# Designing a nanobody against a SpoU-type methyltransferase

Our target is a tRNA/rRNA methyltransferase SpoU type domain-containing protein from Chloroflexota.

Target sequence: MPISGCEIRICDSCGLRYPLAEGHPYGTRCPACLGRTRVVLTRKLAAEPGHGLSDNSHREGAKTAKESNEAREGGLAVLLDNIRSAWNAGSILRSAEGFGFAHAFFCGITPTPENEAVTRASLGAEDSVPWSYHKDAVKLVGGLKREGWQVYALEEDERAVILEEYEREDRKAVLIVGNEITGVDPELLDLCERIFFIPMRGEKKSFNAAVAFGVAAHALQNPRRRNVSQ

Starting nanobody: QVQLQESGGGLVQAGGSLRLSCVASGRTSRLNFMVWFRQAPGKERKFVAAIDLSDTNYAESVKGRFTISRDNAKNTVHLQMNSLKPEDTAVYYCHSPDFATWEHYWGKGTQVTVSS

Backbone model:
Amino acid sequence: MPISGCEIRICDSCGLRYPLAEGHPYGTRCPACLGRTRVVLTRKLAAEPGHGLSDNSHREGAKTAKESNEAREGGLAVLLDNIRSAWNAGSILRSAEGFGFAHAFFCGITPTPENEAVTRASLGAEDSVPWSYHKDAVKLVGGLKREGWQVYALEEDERAVILEEYEREDRKAVLIVGNEITGVDPELLDLCERIFFIPMRGEKKSFNAAVAFGVAAHALQNPRRRNVSQ
Amino acid sequence: QVQLQESGGGLVQAGGSLRLSCVASGRTSRLNFMVWFRQAPGKERKFVAAIDLSDTNYAESVKGRFTISRDNAKNTVHLQMNSLKPEDTAVYYCHSPDFATWEHYWGKGTQVTVSS
Repeated sequence: MPISGCEIRICDSCGLRYPLAEGHPYGTRCPACLGRTRVVLTRKLAAEPGHGLSDNSHREGAKTAKESNEAREGGLAVLLDNIRSAWNAGSILRSAEGFGFAHAFFCGITPTPENEAVTRASLGAEDSVPWSYHKDAVKLVGGLKREGWQVYALEEDERAVILEEYEREDRKAVLIVGNEITGVDPELLDLCERIFFIPMRGEKKSFNAAVAFGVAAHALQNPRRRNVSQ
Repeated sequence: QVQLQESGGGLVQAGGSLRLSCVASGRTSRLNFMVWFRQAPGKERKFVAAIDLSDTNYAESVKGRFTISRDNAKNTVHLQMNSLKPEDTAVYYCHSPDFATWEHYWGKGTQVTVSS
């Protein structure tokens, strides 16, 4: 259900950065500290026409997944950018564990494993996947880029490419999954080296956030390799 | 849920110092995002300081005098209050926001009284 617009706000007191949408119980007051907030960005939440179905048939022979690399180079992390649902947050964490992610960043108003509603969905993954909380995802990602991380997002965007056609660099990377209503913060999208989308054949405009993450996580951790011939 | 207990308040002369502690216990005892508030008699609760993993924020009225810090090994957040003024007299509360519920629950707090 699209909302006609949203504001990205930051708290002048505690520094929380979050999207304000309808139903926010505190109006424009910060949901963490009740302080005053200011608008840093306004966006219209128009549903972009999704890419239509595409026929990208190509195949590779069997390929062993590259997974023996435990060094910080090549590790993959997930960033939950203001996820609303405790169920989605926990489910993403569970899938991150299953796909061998090295870290989970919980940002903004994302519920964390401190809440039982999250751990009911994560089923113990919170004890296996290192995780941390950050009140401002843009600030966090800026720091990660300075440390040499690659930044990806899963979003419908004009810049987005089909996930299965991308081959990761052998560098640390973070995959951003955005708010179920407002999407990924536009300033985060501007920081990405790559934005991915998942083509849909039905009438829905997007997958559930946890499902989309699972598809992307599988693809990124099991890249297809193809011998290119002329 | 996390249970929070404030301590370290007391009576102190202006110019003195106090160190408040907020200790977490319960099922999940990590202090990832903590906020200190204070409430003077007859006034609304006001922001004092906040800390997450890598960043801190302070109310303008306490910058340079108060320092928030955390000890993850003990699941404790501290508020070091120096150069105390009578205007700092209040009940001090700690709170860890829980965005799954969108509600704020307050403990008993710890009283700080600064005499002139």

Every structure and outcome here comes from computation, and none has been measured in an experiment.

## CDR3 and CDR1

We begin with Ser96Asp in the nanobody's CDR3, numbering each chain sequentially. The serine only grazes the target's Glu114. This variant is predicted to lower affinity sharply.

The aspartate puts a negative charge close to that glutamate, and repulsion is the likely problem. Elsewhere, the binder's Asp55 loses its salt bridge to target Lys135. We keep the serine.

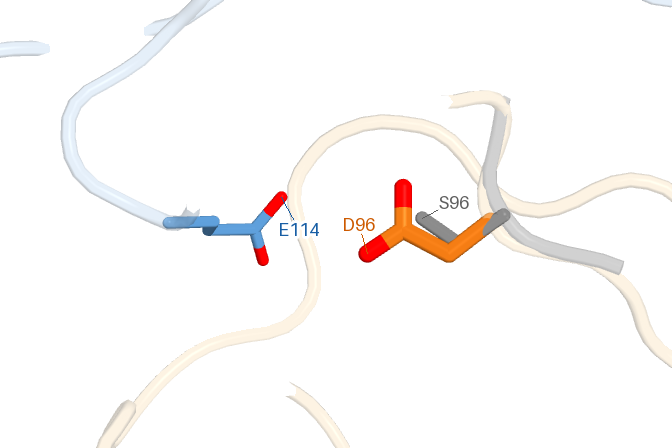
Ser96Asp beside target Glu114, with the old side chain in gray, the new one in orange and the target in blue. Each close-up shows one of several predicted models, with close polar atoms joined by dashes; the discussion ignores those that don't recur across predictions.

Further along CDR3 comes Phe99Lys. The phenylalanine nestles among the target's Leu16, Pro31, Ala32, Gly108 and Ile109. The predicted binding outlook is strongly negative.

With lysine, the nanobody cannot be placed reliably, so we have no new contacts to read. Presumably a flexible, charged side chain is a poor substitute for a ring on this hydrophobic patch. Phe99 stays.

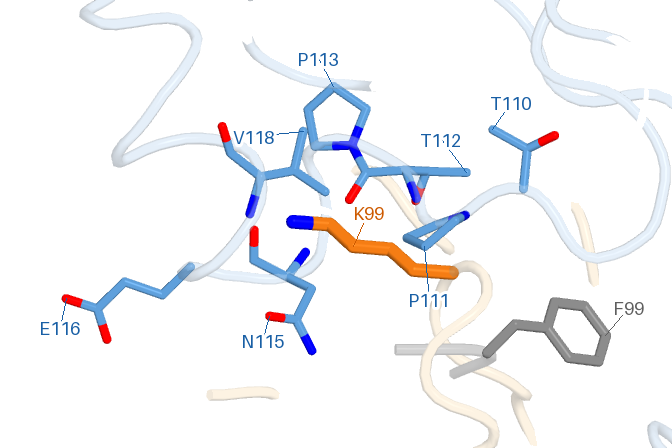
Phe99Lys, superimposed on the earlier design's pose, with target residues including Thr110, Pro111, Asn115 and Glu116.

In CDR1, Phe33Gly removes a ring that lies against target Cys14, Ala32, Tyr133 and Lys135. As long as it carries this mutation, the binder is expected to fall far short of the best design so far.

No dependable binding arrangement emerges. Glycine probably leaves a gap where the ring fits closely, and it may loosen the backbone too. We leave it behind.

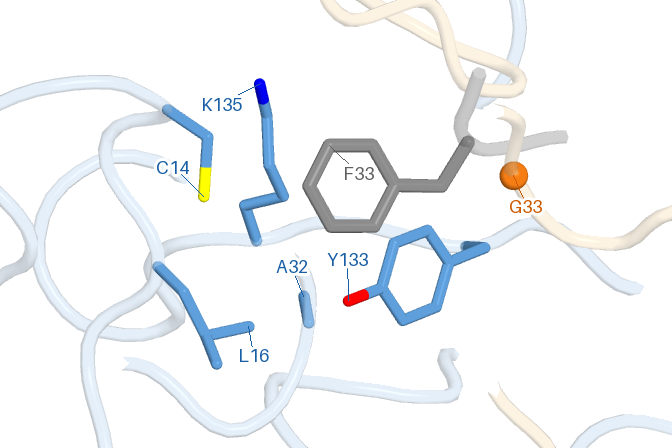
Phe33Gly among target Cys14, Leu16, Ala32, Tyr133 and Lys135.

## Around the target's Lys135

Asp55Leu takes us to CDR2, where the aspartate forms salt bridges with target Lys135 and Lys139. Computed against the best design so far, the outcome is strongly negative for binding.

The position of the nanobody becomes uncertain. Leucine is broadly similar in shape but uncharged, which suggests that the attraction to those lysines matters. We retain Asp55.

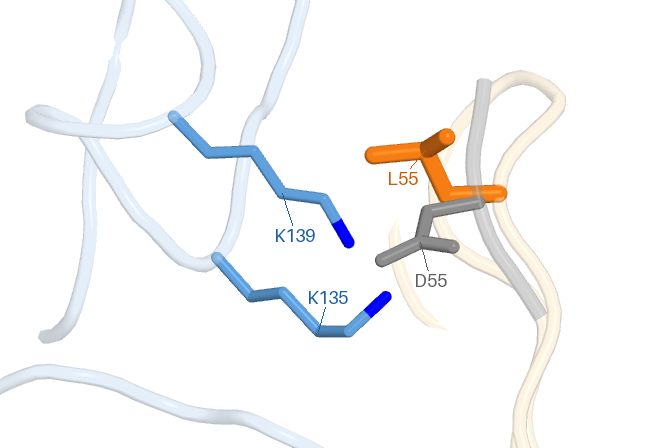
Asp55Leu, overlaid on the earlier design's pose, with target Lys135 and Lys139.

Nearby is Asn57His. This CDR2 asparagine rests on target Cys14 and hydrogen-bonds to target Lys135. Modelled with the target, the variant appears to be a much weaker binder.

Its complex is too uncertain for us to assign contacts. The bulkier ring may be unable to reproduce the asparagine's hydrogen-bond geometry, and the mutation is dropped.

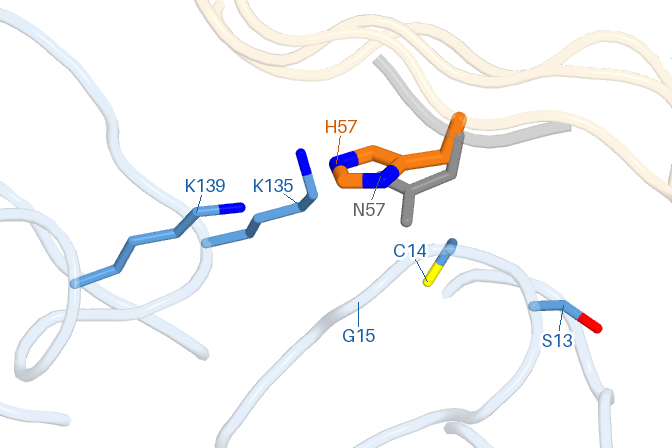
Asn57His, placed on the earlier design's pose, with target Ser13, Cys14, Gly15, Lys135 and Lys139.

Back in CDR1, Phe33Tyr adds a hydroxyl to the ring that contacts target Cys14, Ala32, Tyr133 and Lys135. The prediction classes this variant as strongly affinity-lowering.

Again we get no trustworthy placement. The hydroxyl may lack room, or be buried without a partner. Taken with the glycine result, this suggests a site closely matched to phenylalanine, which we keep.

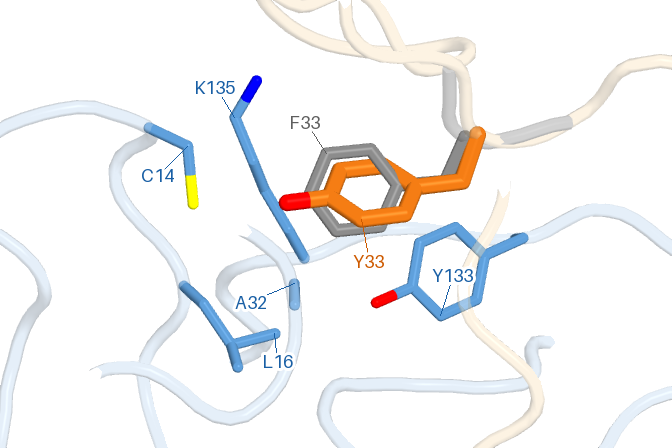
Phe33Tyr with target Cys14, Leu16, Ala32, Tyr133 and Lys135.

Asn57Ser shortens the CDR2 side chain that touches target Cys14 and hydrogen-bonds to Lys135. Here the computed outlook for binding is negative.

Serine stays against Cys14 and forms a hydrogen bond to its backbone, but the bond to Lys135 is gone. The setback is smaller than with histidine. Asparagine seems to have the reach and shape to engage the lysine, so it remains.

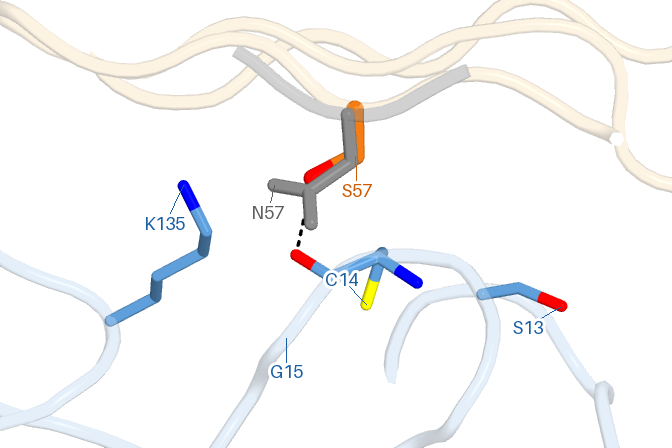
Asn57Ser near target Ser13, Cys14, Gly15 and Lys135.

## Facing the target's Ala32 and Cys33

Now consider Val35Ile in CDR1, where the valine scarcely reaches target Cys33. With this mutation included, the nanobody is predicted to outbind the best design so far.

Isoleucine settles against both Ala32 and Cys33 of the target. Its extra carbon probably fills a small hydrophobic space while preserving valine's branching near the backbone. We carry Val35Ile forward.

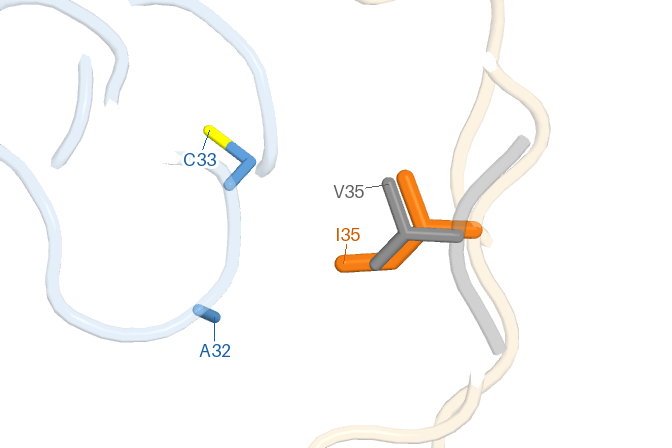
Val35Ile opposite target Ala32 and Cys33.

At the same position, Ile35Tyr exchanges the isoleucine touching target Ala32 and Cys33 for an aromatic residue. Compared with the best design so far, the computed effect on binding is large and negative.

We cannot say with confidence where this variant sits. A space that accommodates isoleucine is plausibly too tight for a ring and its hydroxyl. Ile35 stays.

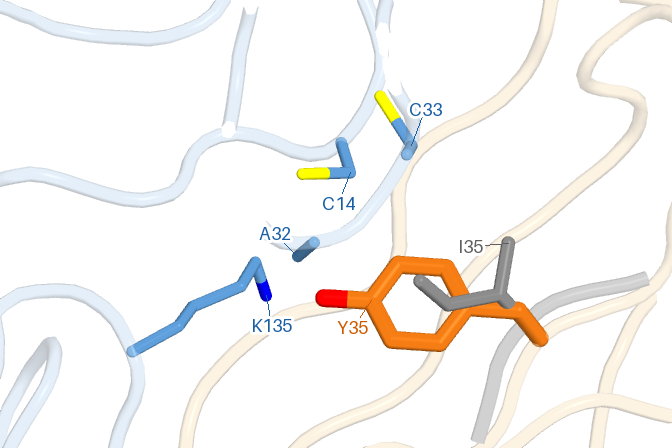
Ile35Tyr, superimposed on the earlier design's pose, with target Cys14, Ala32, Cys33 and Lys135.

## The CDR3 and CDR2 loops

Ala100Met lengthens a CDR3 side chain that sits against target Pro111 and Asn115. In the modelled complex, this variant looks like a weaker binder.

Methionine keeps Pro111 and reaches target Ala86, but gives up Asn115. Perhaps the small alanine lets the loop lie closer to the target, so the new contact does not repay the loss. We stay with alanine.

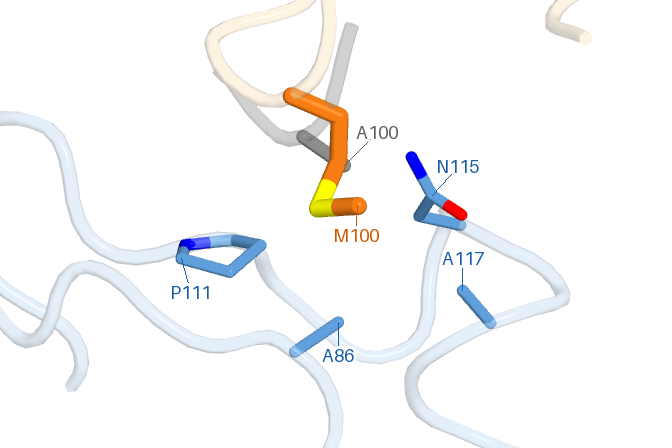
Ala100Met with target Ala86, Pro111, Asn115 and Ala117.

In CDR2 we have Leu53Tyr. The leucine leans on Ser132 and His134, in a strand of the target. This variant is predicted to enhance affinity.

Tyrosine preserves those contacts, and its backbone now hydrogen-bonds to the backbone of target Tyr133. Next door, the binder's Asp52 gains contact with His134. The new bond does not involve the hydroxyl, so the ring may help by seating the loop against the strand. Leu53Tyr joins Val35Ile in the best design so far.

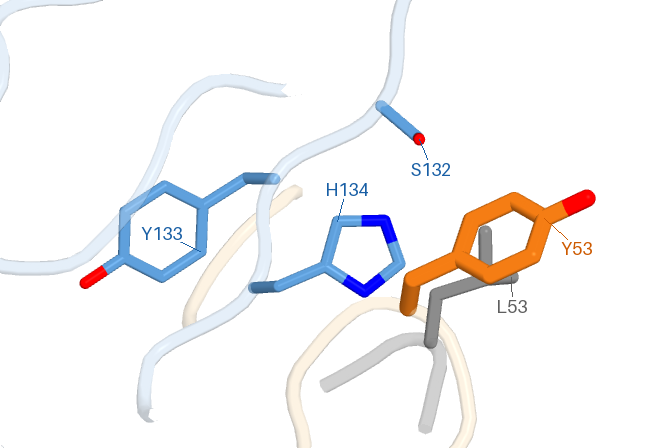
Leu53Tyr alongside target Ser132, Tyr133 and His134.

Asp98Asn removes the charge from a CDR3 residue that hydrogen-bonds to target Asn115. The predicted binding outlook is roughly neutral.

Asparagine also hydrogen-bonds to Asn115. That partner is uncharged, which may explain why an amide serves about as well as a carboxylate. With no clear gain, we keep Asp98.

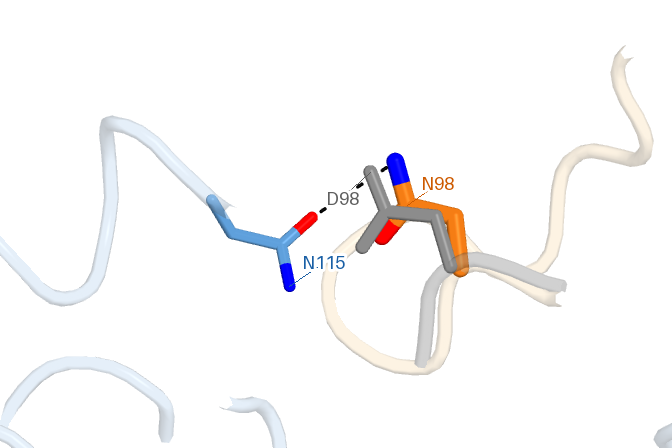
Asp98Asn beside target Asn115.

## Along the target's Ala32 and Lys135 loops

Pro97Ser changes the CDR3 proline that rests on target Ala32. With serine in place, the binder is expected to track the best design so far closely.

Serine only brushes target Pro31 and Ala32. Apparently neither the proline's contact nor its rigidity contributes much here. The mutation is not carried forward.

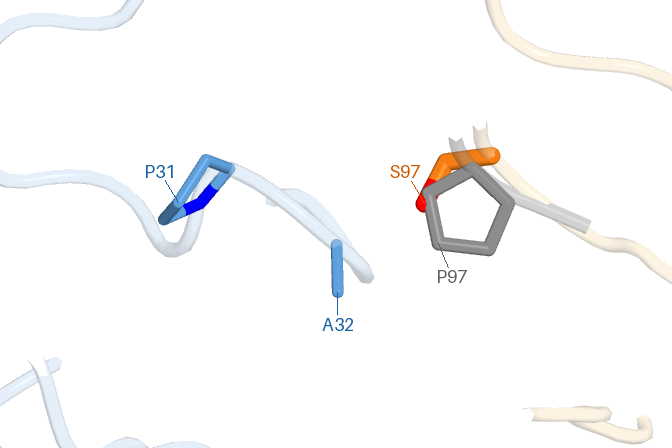
Pro97Ser near target Pro31 and Ala32.

Ile35Pro returns us to the CDR1 isoleucine lying against target Ala32 and Cys33. Computed against the best design so far, the result is strongly negative for binding.

Proline makes no consistent contact with the target. The binder's Arg30 and Asn32 also lose contact with target Trp131, including Arg30's hydrogen bond to its backbone. Such distant losses suggest that proline distorts the backbone supporting CDR1. We hold on to isoleucine.

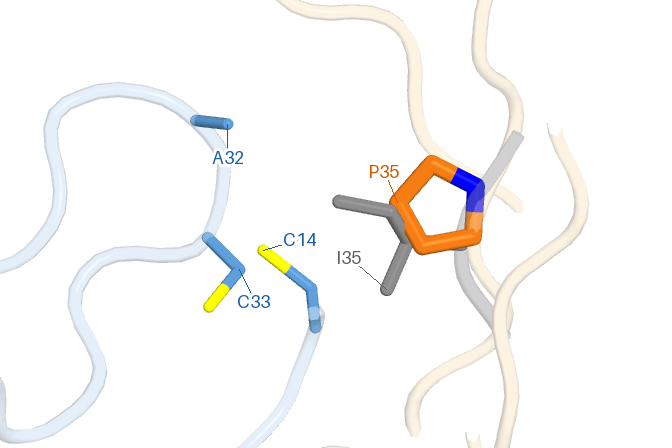
Ile35Pro with target Cys14, Ala32 and Cys33.

Asp52Val replaces a CDR2 aspartate that touches target Tyr133, His134 and Lys135, forming a salt bridge with that lysine and a hydrogen bond to its backbone. Modelled with the target, the variant seems a far weaker binder.

No reliable arrangement of the complex comes out. A valine side chain can make neither polar interaction, which is the likely explanation. Asp52 stays.

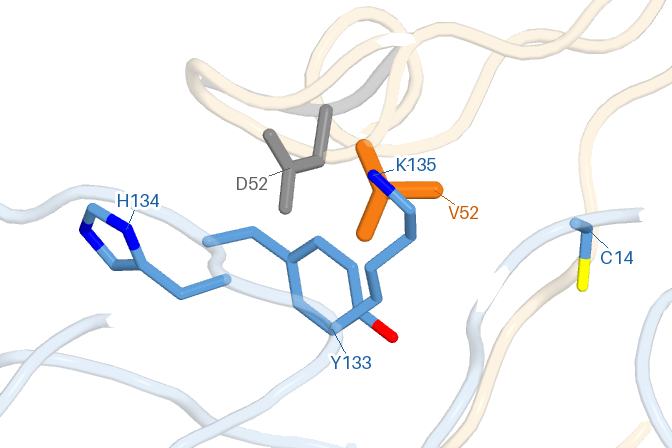
Asp52Val, overlaid on the earlier design's pose, with target Cys14, Tyr133, His134 and Lys135.

## The whole interface

The best design overall combines Val35Ile and Leu53Tyr. Its interface is confidently modelled, and it is predicted to bind far better than the starting nanobody.

Final sequence: QVQLQESGGGLVQAGGSLRLSCVASGRTSRLNFMIWFRQAPGKERKFVAAIDYSDTNYAESVKGRFTISRDNAKNTVHLQMNSLKPEDTAVYYCHSPDFATWEHYWGKGTQVTVSS

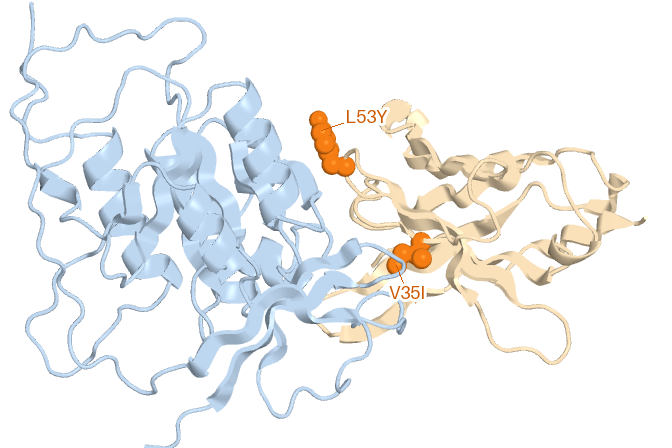
The final complex, with the target in pale blue, the binder in pale orange, and the Val35Ile and Leu53Tyr side chains as orange spheres.

So what does this target want from a binder? Around its Lys135 and Lys139, the predictions favor charged and polar partners: aspartates at binder positions 52 and 55, and asparagine at 57. They also favor phenylalanine at 33, between target Cys14 and Tyr133, and at 99, on the hydrophobic patch around target Leu16, Pro31 and Ile109.

The predicted gains come from isoleucine at binder position 35, against target Ala32 and Cys33, and tyrosine at 53, along the target strand from Ser132 to His134. In CDR3, the small alanine is preferred to methionine at 100, while 97 tolerates serine and 98 tolerates asparagine. The binder's Asn32 and Trp102 also make broad contact, though no variant tests them.

The predictions argue against an acid at binder position 96 beside target Glu114, lysine at 99, and hydrophobic replacements for the CDR2 aspartates. They also disfavor glycine or tyrosine at 33, tyrosine or proline at 35, and histidine or serine at 57. What they favor is keeping the salt bridges and closely fitted rings, and refining the packing beside them.